A phenylalanine sits on a helix of the anti-sigma factor antagonist from Planctomycetota, next to a strand whose backbone is open to hydrogen bonding. That helix and strand form the site for the nanobody edited here. Every structure and outcome is computed rather than measured, with each effect worked out by comparing how a prediction model rates the interfaces.

Target sequence: MGPGASTALVEAVGDIDMQRSADFQRGLMEVLDRRPRQIVVDLSGVAYMDSSGVASLVKLLARVRREKIGLRLAGLTSRVRSVFEITRLDSVFDIFGSAQEALQP

Starting nanobody: QVQLQESGGGLVQAGGSLRLSCAVSGIIFSEAIMYWYRQAPGKQRELVAIIINDIIRIYADSAKGRFTISRDNTKNTVYLQMDNLKPEDTAVYYCNAKDPDGSYWGQGTQVTVSS

Predicted complex (target, then binder):
């Protein structure tokens, strides 16, 4: 996918904890390296995310802001949303109820 | 020696489905990132989908909603399920594996979608 031409959809499934966060971050960096216009991260399959998973998303946010790439998160489950609310990251990210909604212009 | 062998291609009517397979040997499959690319006649090779272990699936615009990438680590095989096929999906489909030591390509499998 190239800049200005496409939206990349990243689907994540399962818990994103310390053992899985490296693969999650690697996936996010793979998408960034292809320079899409926008990235949608579908988290509807993620029941739990710890601080390492959150850190991966914060690093992604810093990169997309620097490179002027759009970033949308979608489908936060109740436990993941609670983490975002406690840390106030819900006000920092563009969050959508579903990936289908987030993929709309 | 690392080998990637695609299969499952063929001729299908528009609206039909195909499932591509790519069997991998000579690397530690569970550590490899697996990719599907395609190349239509006269066009540059383009990414279709990526799978990173069994957690992360990434799709290009042309594939989302219609194609599904998956893998079976017990069979050292990656799959591409292609539904609602269109004539513009006609291409040679290649699997690609990356591990810490390198990047490896299959020979490709032809998919032809007739109207």
């Amino acid at each position: 996918m190239g800049p200005g031409a496409s939206t990349a959809l990243v689907e994540a499934v399962g818990d994103i904890d310390m053992q899985r966060s490296a693969d999650f971050q690697r996936g996010l960096m793979e998408v960034l390296d292809r320079r899409p216009r926008q990235i949608v991260v579908d988290l509807s399959g993620v029941a739990y995310m710890d601080s390492s998973g959150v850190a991966s998303l914060v690093k992604l946010l810093a990169r997309v802001r620097r490179e002027k790439i759009g970033l949308r998160l979608a489908g936060l489950t109740s436990r993941v949303r609670s983490v975002f609310e406690i840390t106030r990251l819900d006000s920092v990210f563009d969050i959508f109820g579903s990936a289908q909604e987030a993929l709309q212009p | 020696q690392v080998q990637l062998q695609e299969s499952g291609g063929g001729l299908v009517q528009a609206g039909g489905s195909l499932r591509l397979s790519c069997a991998v040997s000579g690397i530690i499959f569970s550590e490899a990132i697996m990719y599907w690319y395609r190349q239509a006649p006269g066009k540059q090779r383009e990414l279709v989908a990526i799978i990173i272990n069994d957690i992360i699936r990434i799709y290009a615009d042309s594939a989302k909603g219609r194609f599904t990438i998956s893998r079976d680590n017990t069979k050292n095989t990656v799959y591409l399920q292609m539904d609602n096929l269109k004539p513009e999906d006609t291409a040679v489909y290649y699997c690609n594996a990356k591990d810490p030591d390198g990047s490896y390509w299959g020979q490709g499998t032809q998919v032809t979608v007739s109207s």

Residues are numbered sequentially along each chain, without an antibody numbering scheme. In the starting model, the binder's CDR2 runs along the target's strand, with Ile55, Arg57 and Tyr59 pairing backbone to backbone with target Val13, Glu11 and Leu9. Between them, binder Ile56 meets that phenylalanine, Phe24. Farther along the helix, binder Tyr35 and Tyr37 hydrogen-bond to target Glu30 and Arg34. This design is the first baseline, meaning the best so far, against which a trial is compared.

## Trial 1: Positions 55 and 56

Changing isoleucine 55 to alanine and isoleucine 56 to glutamine, both in CDR2, gives a design that comes out behind in the prediction. Ala55 keeps the backbone bond to target Val13 but rests against that valine instead of Arg20. Gln56 still meets target Ala12 and Phe24, now with a polar amide. Elsewhere, binder Asn53 loses its hydrogen bond to target Asp23, while binder Asp61 gains contact with Ala5 and Thr7. Reduced hydrophobic packing is a plausible cause, though neither edit can be singled out. Both are dropped.

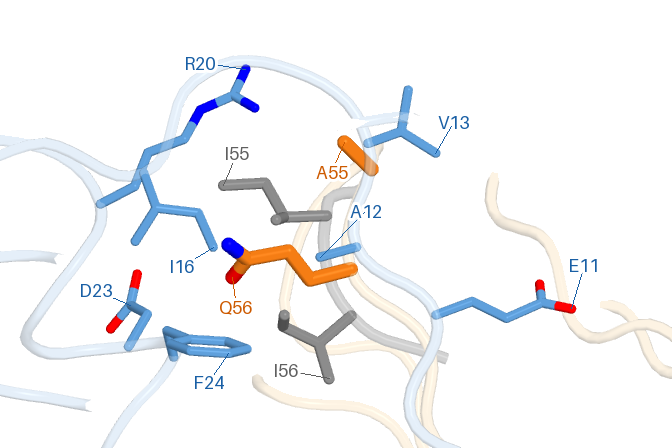
Isoleucine 55 to alanine and isoleucine 56 to glutamine, with old side chains gray, new ones orange, and target residues including Val13, Arg20 and Phe24 blue. Dashes in these pictures mark polar contacts in a single prediction; the discussion ignores those that don't recur across predictions.

## Trial 2: Position 35

In CDR1, tyrosine 35 to lysine falls behind in the prediction and is not kept. The hydrogen bond to target Glu30 becomes a salt bridge, which sounds attractive, but binder Tyr37 loses its bond to target Arg34. A positive charge may be awkward so near that arginine.

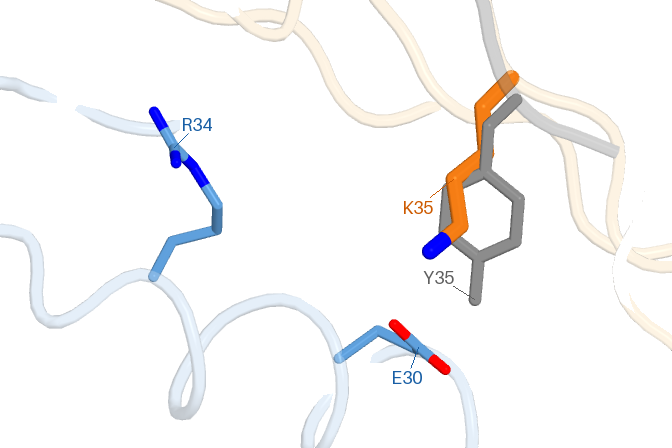
Tyrosine 35 to lysine, beside target Glu30 and Arg34.

## Trial 3: Position 56

With isoleucine 56 to lysine, the design comes out far behind in the prediction. The isoleucine lies against target Ala12 and Phe24, whereas the lysine variant cannot be placed on the target with confidence. Burying a charge among nonpolar groups is costly, which is the likely trouble. Ile56 stays.

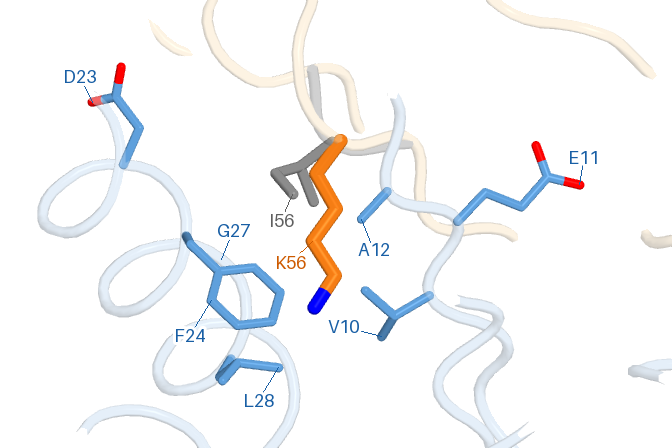
Isoleucine 56 to lysine, laid onto the baseline's pose near target Ala12, Phe24 and Gly27.

## Trial 4: Positions 53 and 59

Two CDR2 edits, asparagine 53 to glutamine and tyrosine 59 to phenylalanine, together come out ahead in the prediction. Gln53 still touches target Asp23 but gives up the hydrogen bond. Phe59 keeps the backbone pairing with target Leu9 and now also nestles against Leu9 and Glu11, and binder Lys64 reaches Leu9 too. Closer packing along the strand may outweigh the lost bond, although the credit belongs to the pair. Both edits enter the baseline.

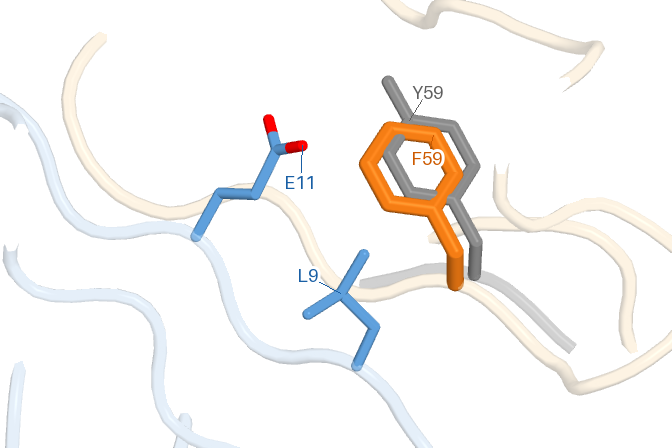
Tyrosine 59 to phenylalanine, with target Leu9 and Glu11.

## Trial 5: Positions 33 and 50

Isoleucine 33 to phenylalanine in CDR1, combined with isoleucine 50 to valine in CDR2, lands far behind in the prediction. In the baseline, Ile33 leans on target Arg26, while Ile50 only grazes Glu30 and Arg34. The variant has no reliable modelled arrangement, so it is unclear whether the bulkier ring, the smaller valine or both are responsible. Neither is kept.

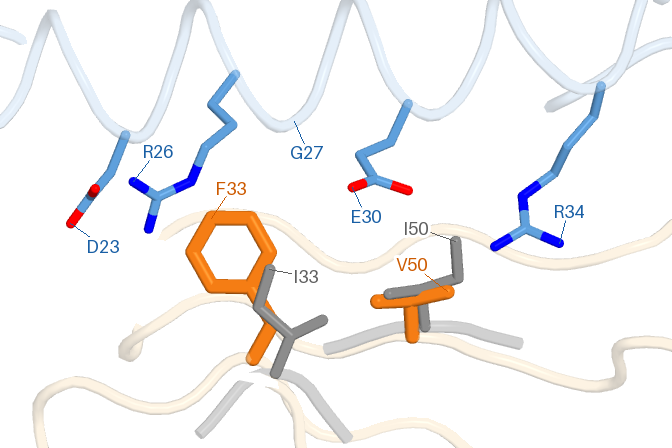
Isoleucine 33 to phenylalanine and isoleucine 50 to valine, near target Arg26, Glu30 and Arg34.

## Trial 6: Positions 52 and 58

The CDR2 edits isoleucine 52 to leucine and isoleucine 58 to methionine leave the design far behind in the prediction. Ile52 touches target Asp23 in the current baseline, and leucine adds Arg26. Met58 keeps target Val10 and Val31 but trades Gly27 for Ala8. Neighbouring binder residues even gain interactions, including a salt bridge from Asp54 to target Arg20. The contacts do not explain so large a drop, and the baseline stands.

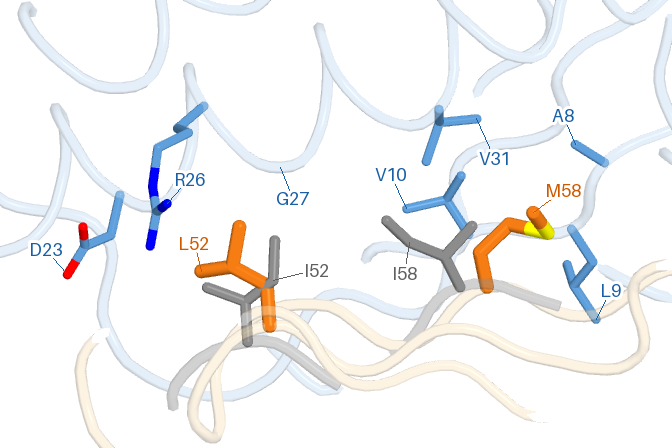
Isoleucine 52 to leucine and isoleucine 58 to methionine, among target Ala8, Val10, Asp23, Arg26 and Val31.

## Trial 7: Positions 33 and 57

Pairing isoleucine 33 to leucine with arginine 57 to tyrosine also comes out far behind in the prediction. Before the edits, Ile33 contacts target Arg26 and Arg57 pairs with the backbone of target Glu11. Afterward, the binder's placement is uncertain. Tyrosine could make the same backbone bond, so the cause may lie in the lost positive charge near Glu11, the added ring or the new shape at 33. Both edits are discarded.

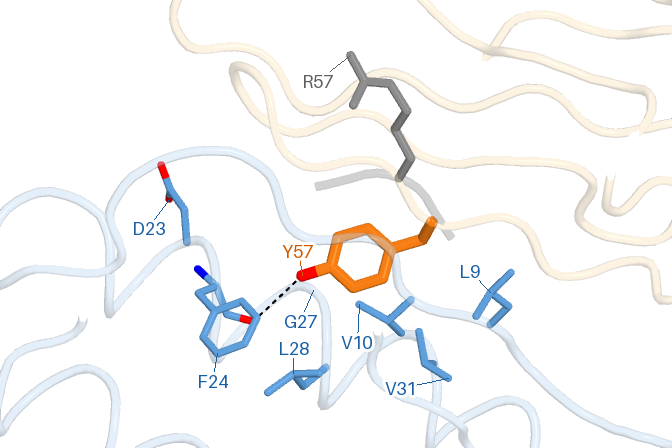
Arginine 57 to tyrosine, shown with target Leu9, Val10, Phe24 and Val31.

## Trial 8: Position 35

Tyrosine 35 to arginine trails the baseline in the prediction. Arg35 forms a salt bridge with target Glu30, as does binder Lys98, but the tyrosine's packing against Glu30 disappears. As with lysine at this position, binder Tyr37 loses its hydrogen bond to target Arg34, suggesting that charge pairing here comes at a neighbour's expense. Tyr35 remains.

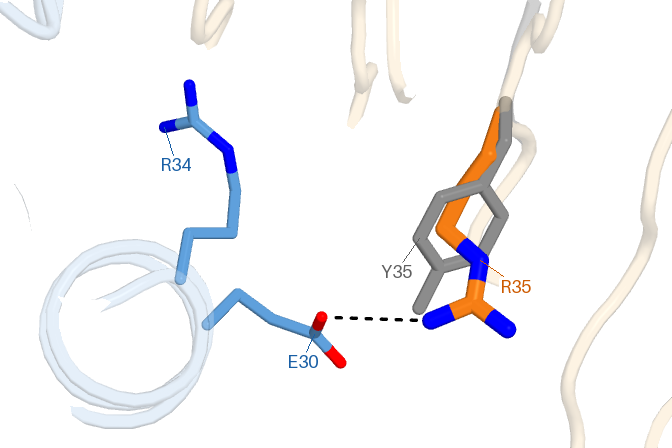
Tyrosine 35 to arginine, with target Glu30 and Arg34.

## Trial 9: Positions 52 and 58

Isoleucine 52 to leucine returns, this time with isoleucine 58 to tyrosine, and the prediction puts the pair far behind. In the baseline, Ile52 meets target Asp23 and Ile58 fits among Val10, Gly27 and Val31. The variant yields no trustworthy complex. A tyrosine may be too large for that space between strand and helix, but Leu52 is shared with trial 6 and could contribute to both results. The isoleucines stay.

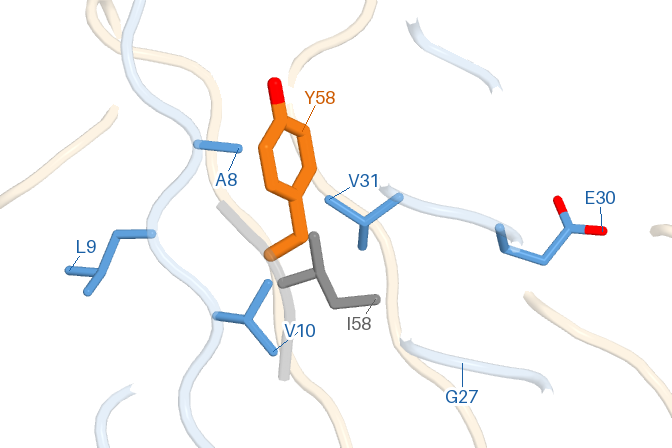
Isoleucine 58 to tyrosine, near target Val10, Gly27 and Val31.

## Trial 10: Position 35

Changing tyrosine 35 to histidine sends the design far behind in the prediction. The smaller ring still hydrogen-bonds to target Glu30 but no longer lies against it, and binder Lys98 ends up close to the like charge of target Arg34. Repulsion there may add to the cost of lost packing. The edit is dropped.

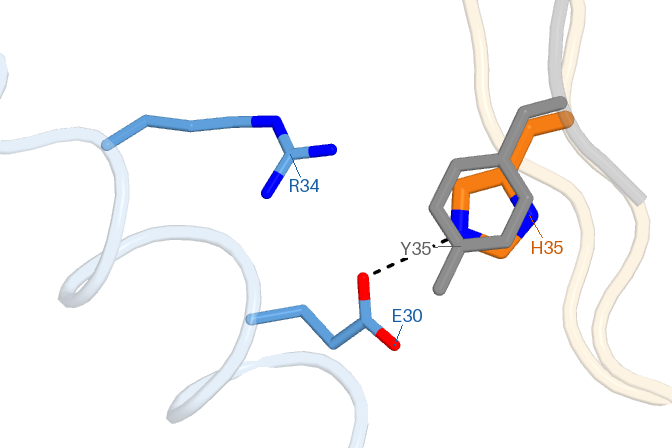
Tyrosine 35 to histidine, next to target Glu30 and Arg34.

## Trial 11: Position 56

Isoleucine 56 to leucine comes out ahead in the prediction. Leucine retains target Ala12 and Phe24 and extends to Gly27. Nearby, binder Ile52 shifts from target Asp23 to Gly27, Ile50 settles against target Arg34, and Asp54 gains a backbone hydrogen bond with target Arg20. Leucine is just as nonpolar but branches one carbon farther out, which may help it fill the room a glycine leaves on the helix. Leu56 joins the baseline.

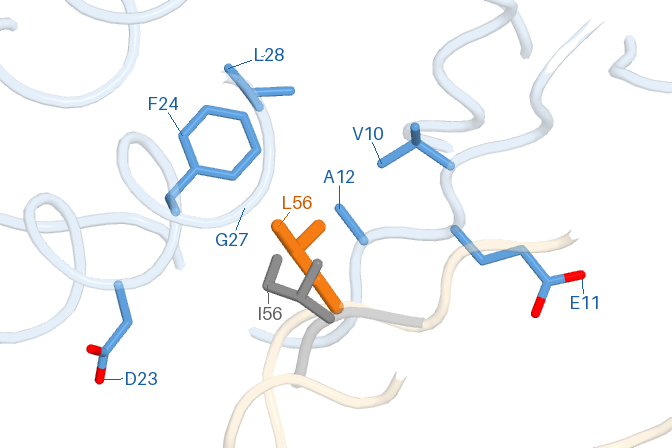
Isoleucine 56 to leucine, among target Val10, Ala12, Phe24 and Gly27.

## Trial 12: Positions 59 and 98

With phenylalanine 59 to asparagine and, in CDR3, lysine 98 to proline, the design finishes far behind in the prediction. In the baseline, Phe59 pairs with target Leu9 and rests on Glu11, while Lys98 makes a salt bridge with target Glu30. The model cannot settle on a position for the variant. Losing the ring, losing the charge or constraining the loop with proline could each matter. Neither edit carries forward.

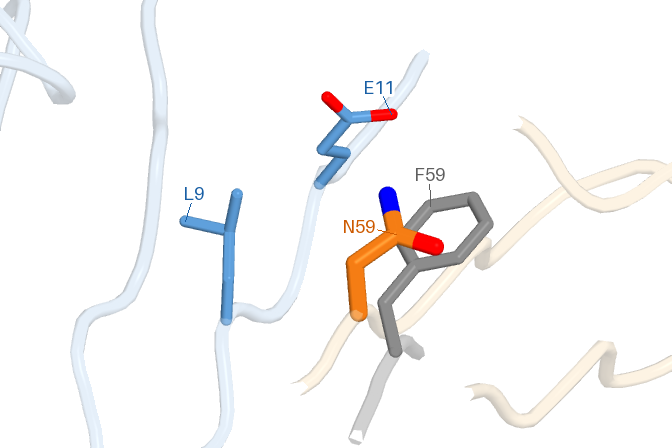
Phenylalanine 59 to asparagine, beside target Leu9 and Glu11.

## Trial 13: Position 52

Trimming isoleucine 52 to valine moves the design ahead in the prediction. The residue's contact switches from target Gly27 to Asp23, and binder Ile50 no longer presses on target Arg34. These changes offer no obvious explanation, though a shorter side chain that still branches near the backbone may sit more easily against the helix. Val52 becomes part of the baseline.

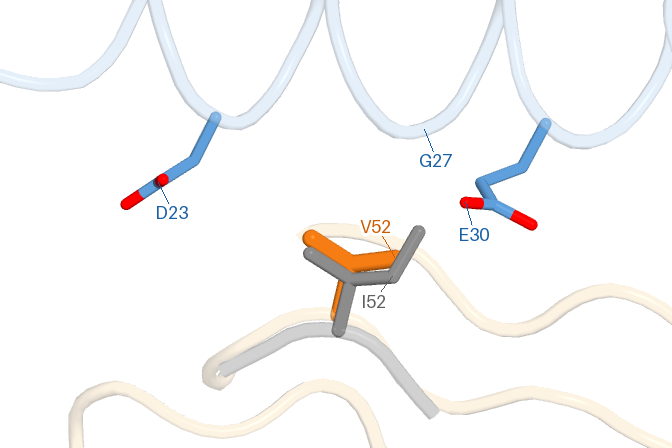
Isoleucine 52 to valine, with target Asp23, Gly27 and Glu30.

## Trial 14: Position 35

Tyrosine 35 to glutamine comes out about level in the prediction. Glutamine preserves the hydrogen bond to target Glu30 without the ring's packing. Binder Lys98 now lies against Glu30, and binder Glu31 gains a backbone hydrogen bond with target Arg26, which may compensate. With no clear gain, the baseline keeps Tyr35.

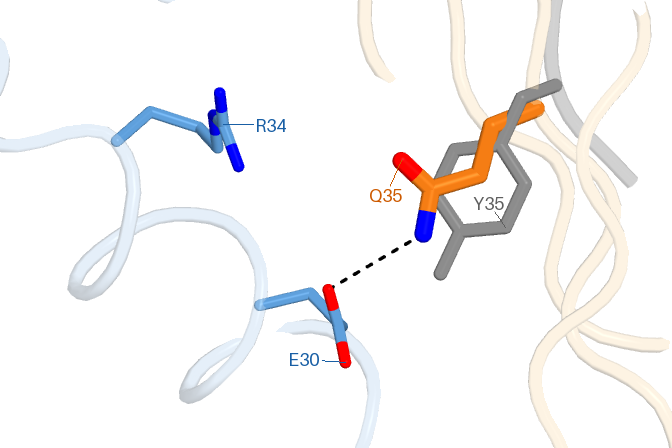
Tyrosine 35 to glutamine, near target Glu30 and Arg34.

## Trial 15: Position 54

Reversing a CDR2 charge, aspartate 54 to lysine, makes little difference in the prediction. The salt bridge and backbone hydrogen bond with target Arg20 both vanish, and the lysine only brushes target Val13. Those bonds may be worth little overall, as is common where water competes for charged groups. Asp54 is retained.

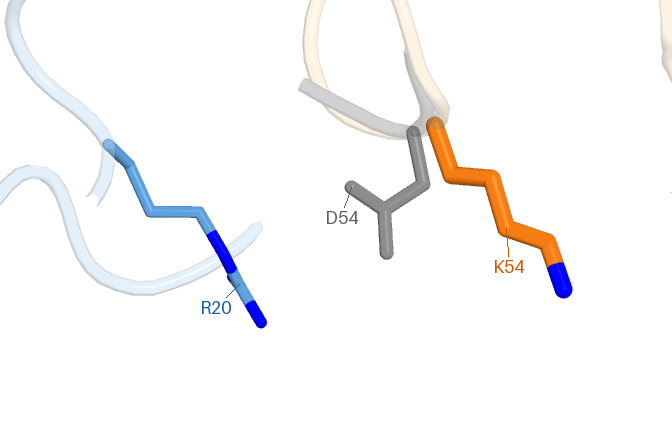
Aspartate 54 to lysine, with target Arg20.

## Trial 16: Position 54

Aspartate 54 to isoleucine comes out behind in the prediction. Like lysine, it gives up the bonds to target Arg20 and makes only glancing contact with Val13. Binder Glu31 and Ile33 gain contacts with target Arg26 and Glu30, respectively. Since lysine loses the same bonds without penalty, the likelier problem is a branched, nonpolar side chain with almost nothing to pack against. The baseline is unchanged.

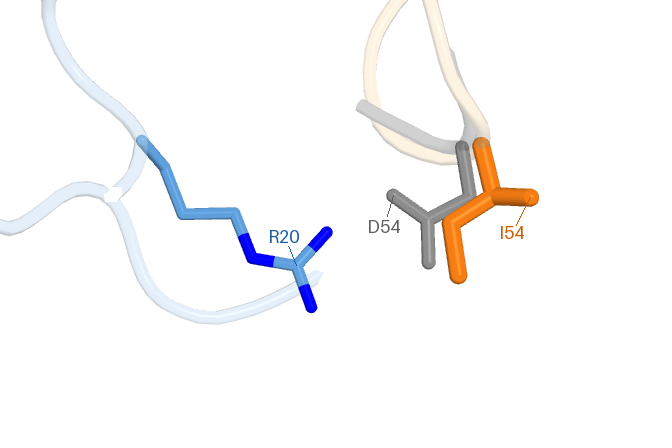
Aspartate 54 to isoleucine, with target Arg20.

## The final design

The best design is the baseline from trial 13, which comes out far ahead of the start in the prediction. It carries isoleucine 52 to valine, asparagine 53 to glutamine, isoleucine 56 to leucine and tyrosine 59 to phenylalanine, all conservative edits in CDR2. Its interface is modelled with confidence, though binding remains untested.

Final sequence: QVQLQESGGGLVQAGGSLRLSCAVSGIIFSEAIMYWYRQAPGKQRELVAIIVQDILRIFADSAKGRFTISRDNTKNTVYLQMDNLKPEDTAVYYCNAKDPDGSYWGQGTQVTVSS

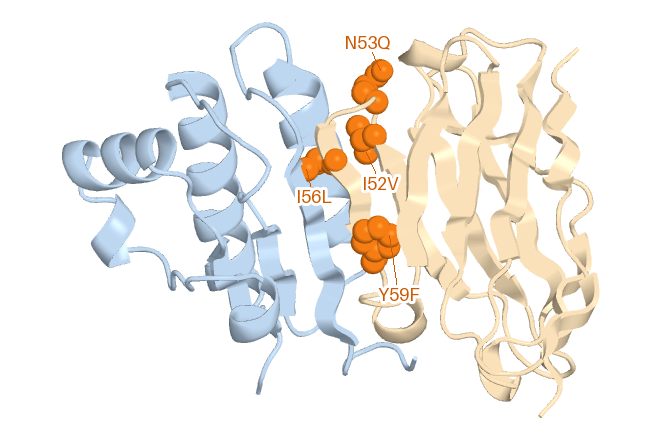
The whole final complex, with the target pale blue, the binder pale orange and side chains that differ from the start as orange spheres.

## What this target wants

The predictions favor a CDR2 that extends the target's sheet, with binder positions 55, 57 and 59 pairing with target Val13, Glu11 and Leu9. The intervening side chains fill the nonpolar space between strand and helix. Leucine is the best of those tried at 56, against target Val10, Ala12, Phe24 and Gly27, while lysine there is heavily disfavored. Valine is preferred to isoleucine at 52. Binder Ile33, Ile55, Arg57, Ile58, Phe59 and Lys98 are sensible to keep, although their replacements appear only in paired edits.

Facing target Glu30 and Arg34, the predictions favor tyrosine or glutamine at binder position 35, with the Tyr37 hydrogen bond intact. Lysine, arginine and especially histidine are best avoided at 35. Position 54 accepts aspartate or lysine but fares worse with isoleucine. Overall, the models favor well-fitted nonpolar side chains along the paired strand, and an added salt bridge is no assurance of better predicted binding.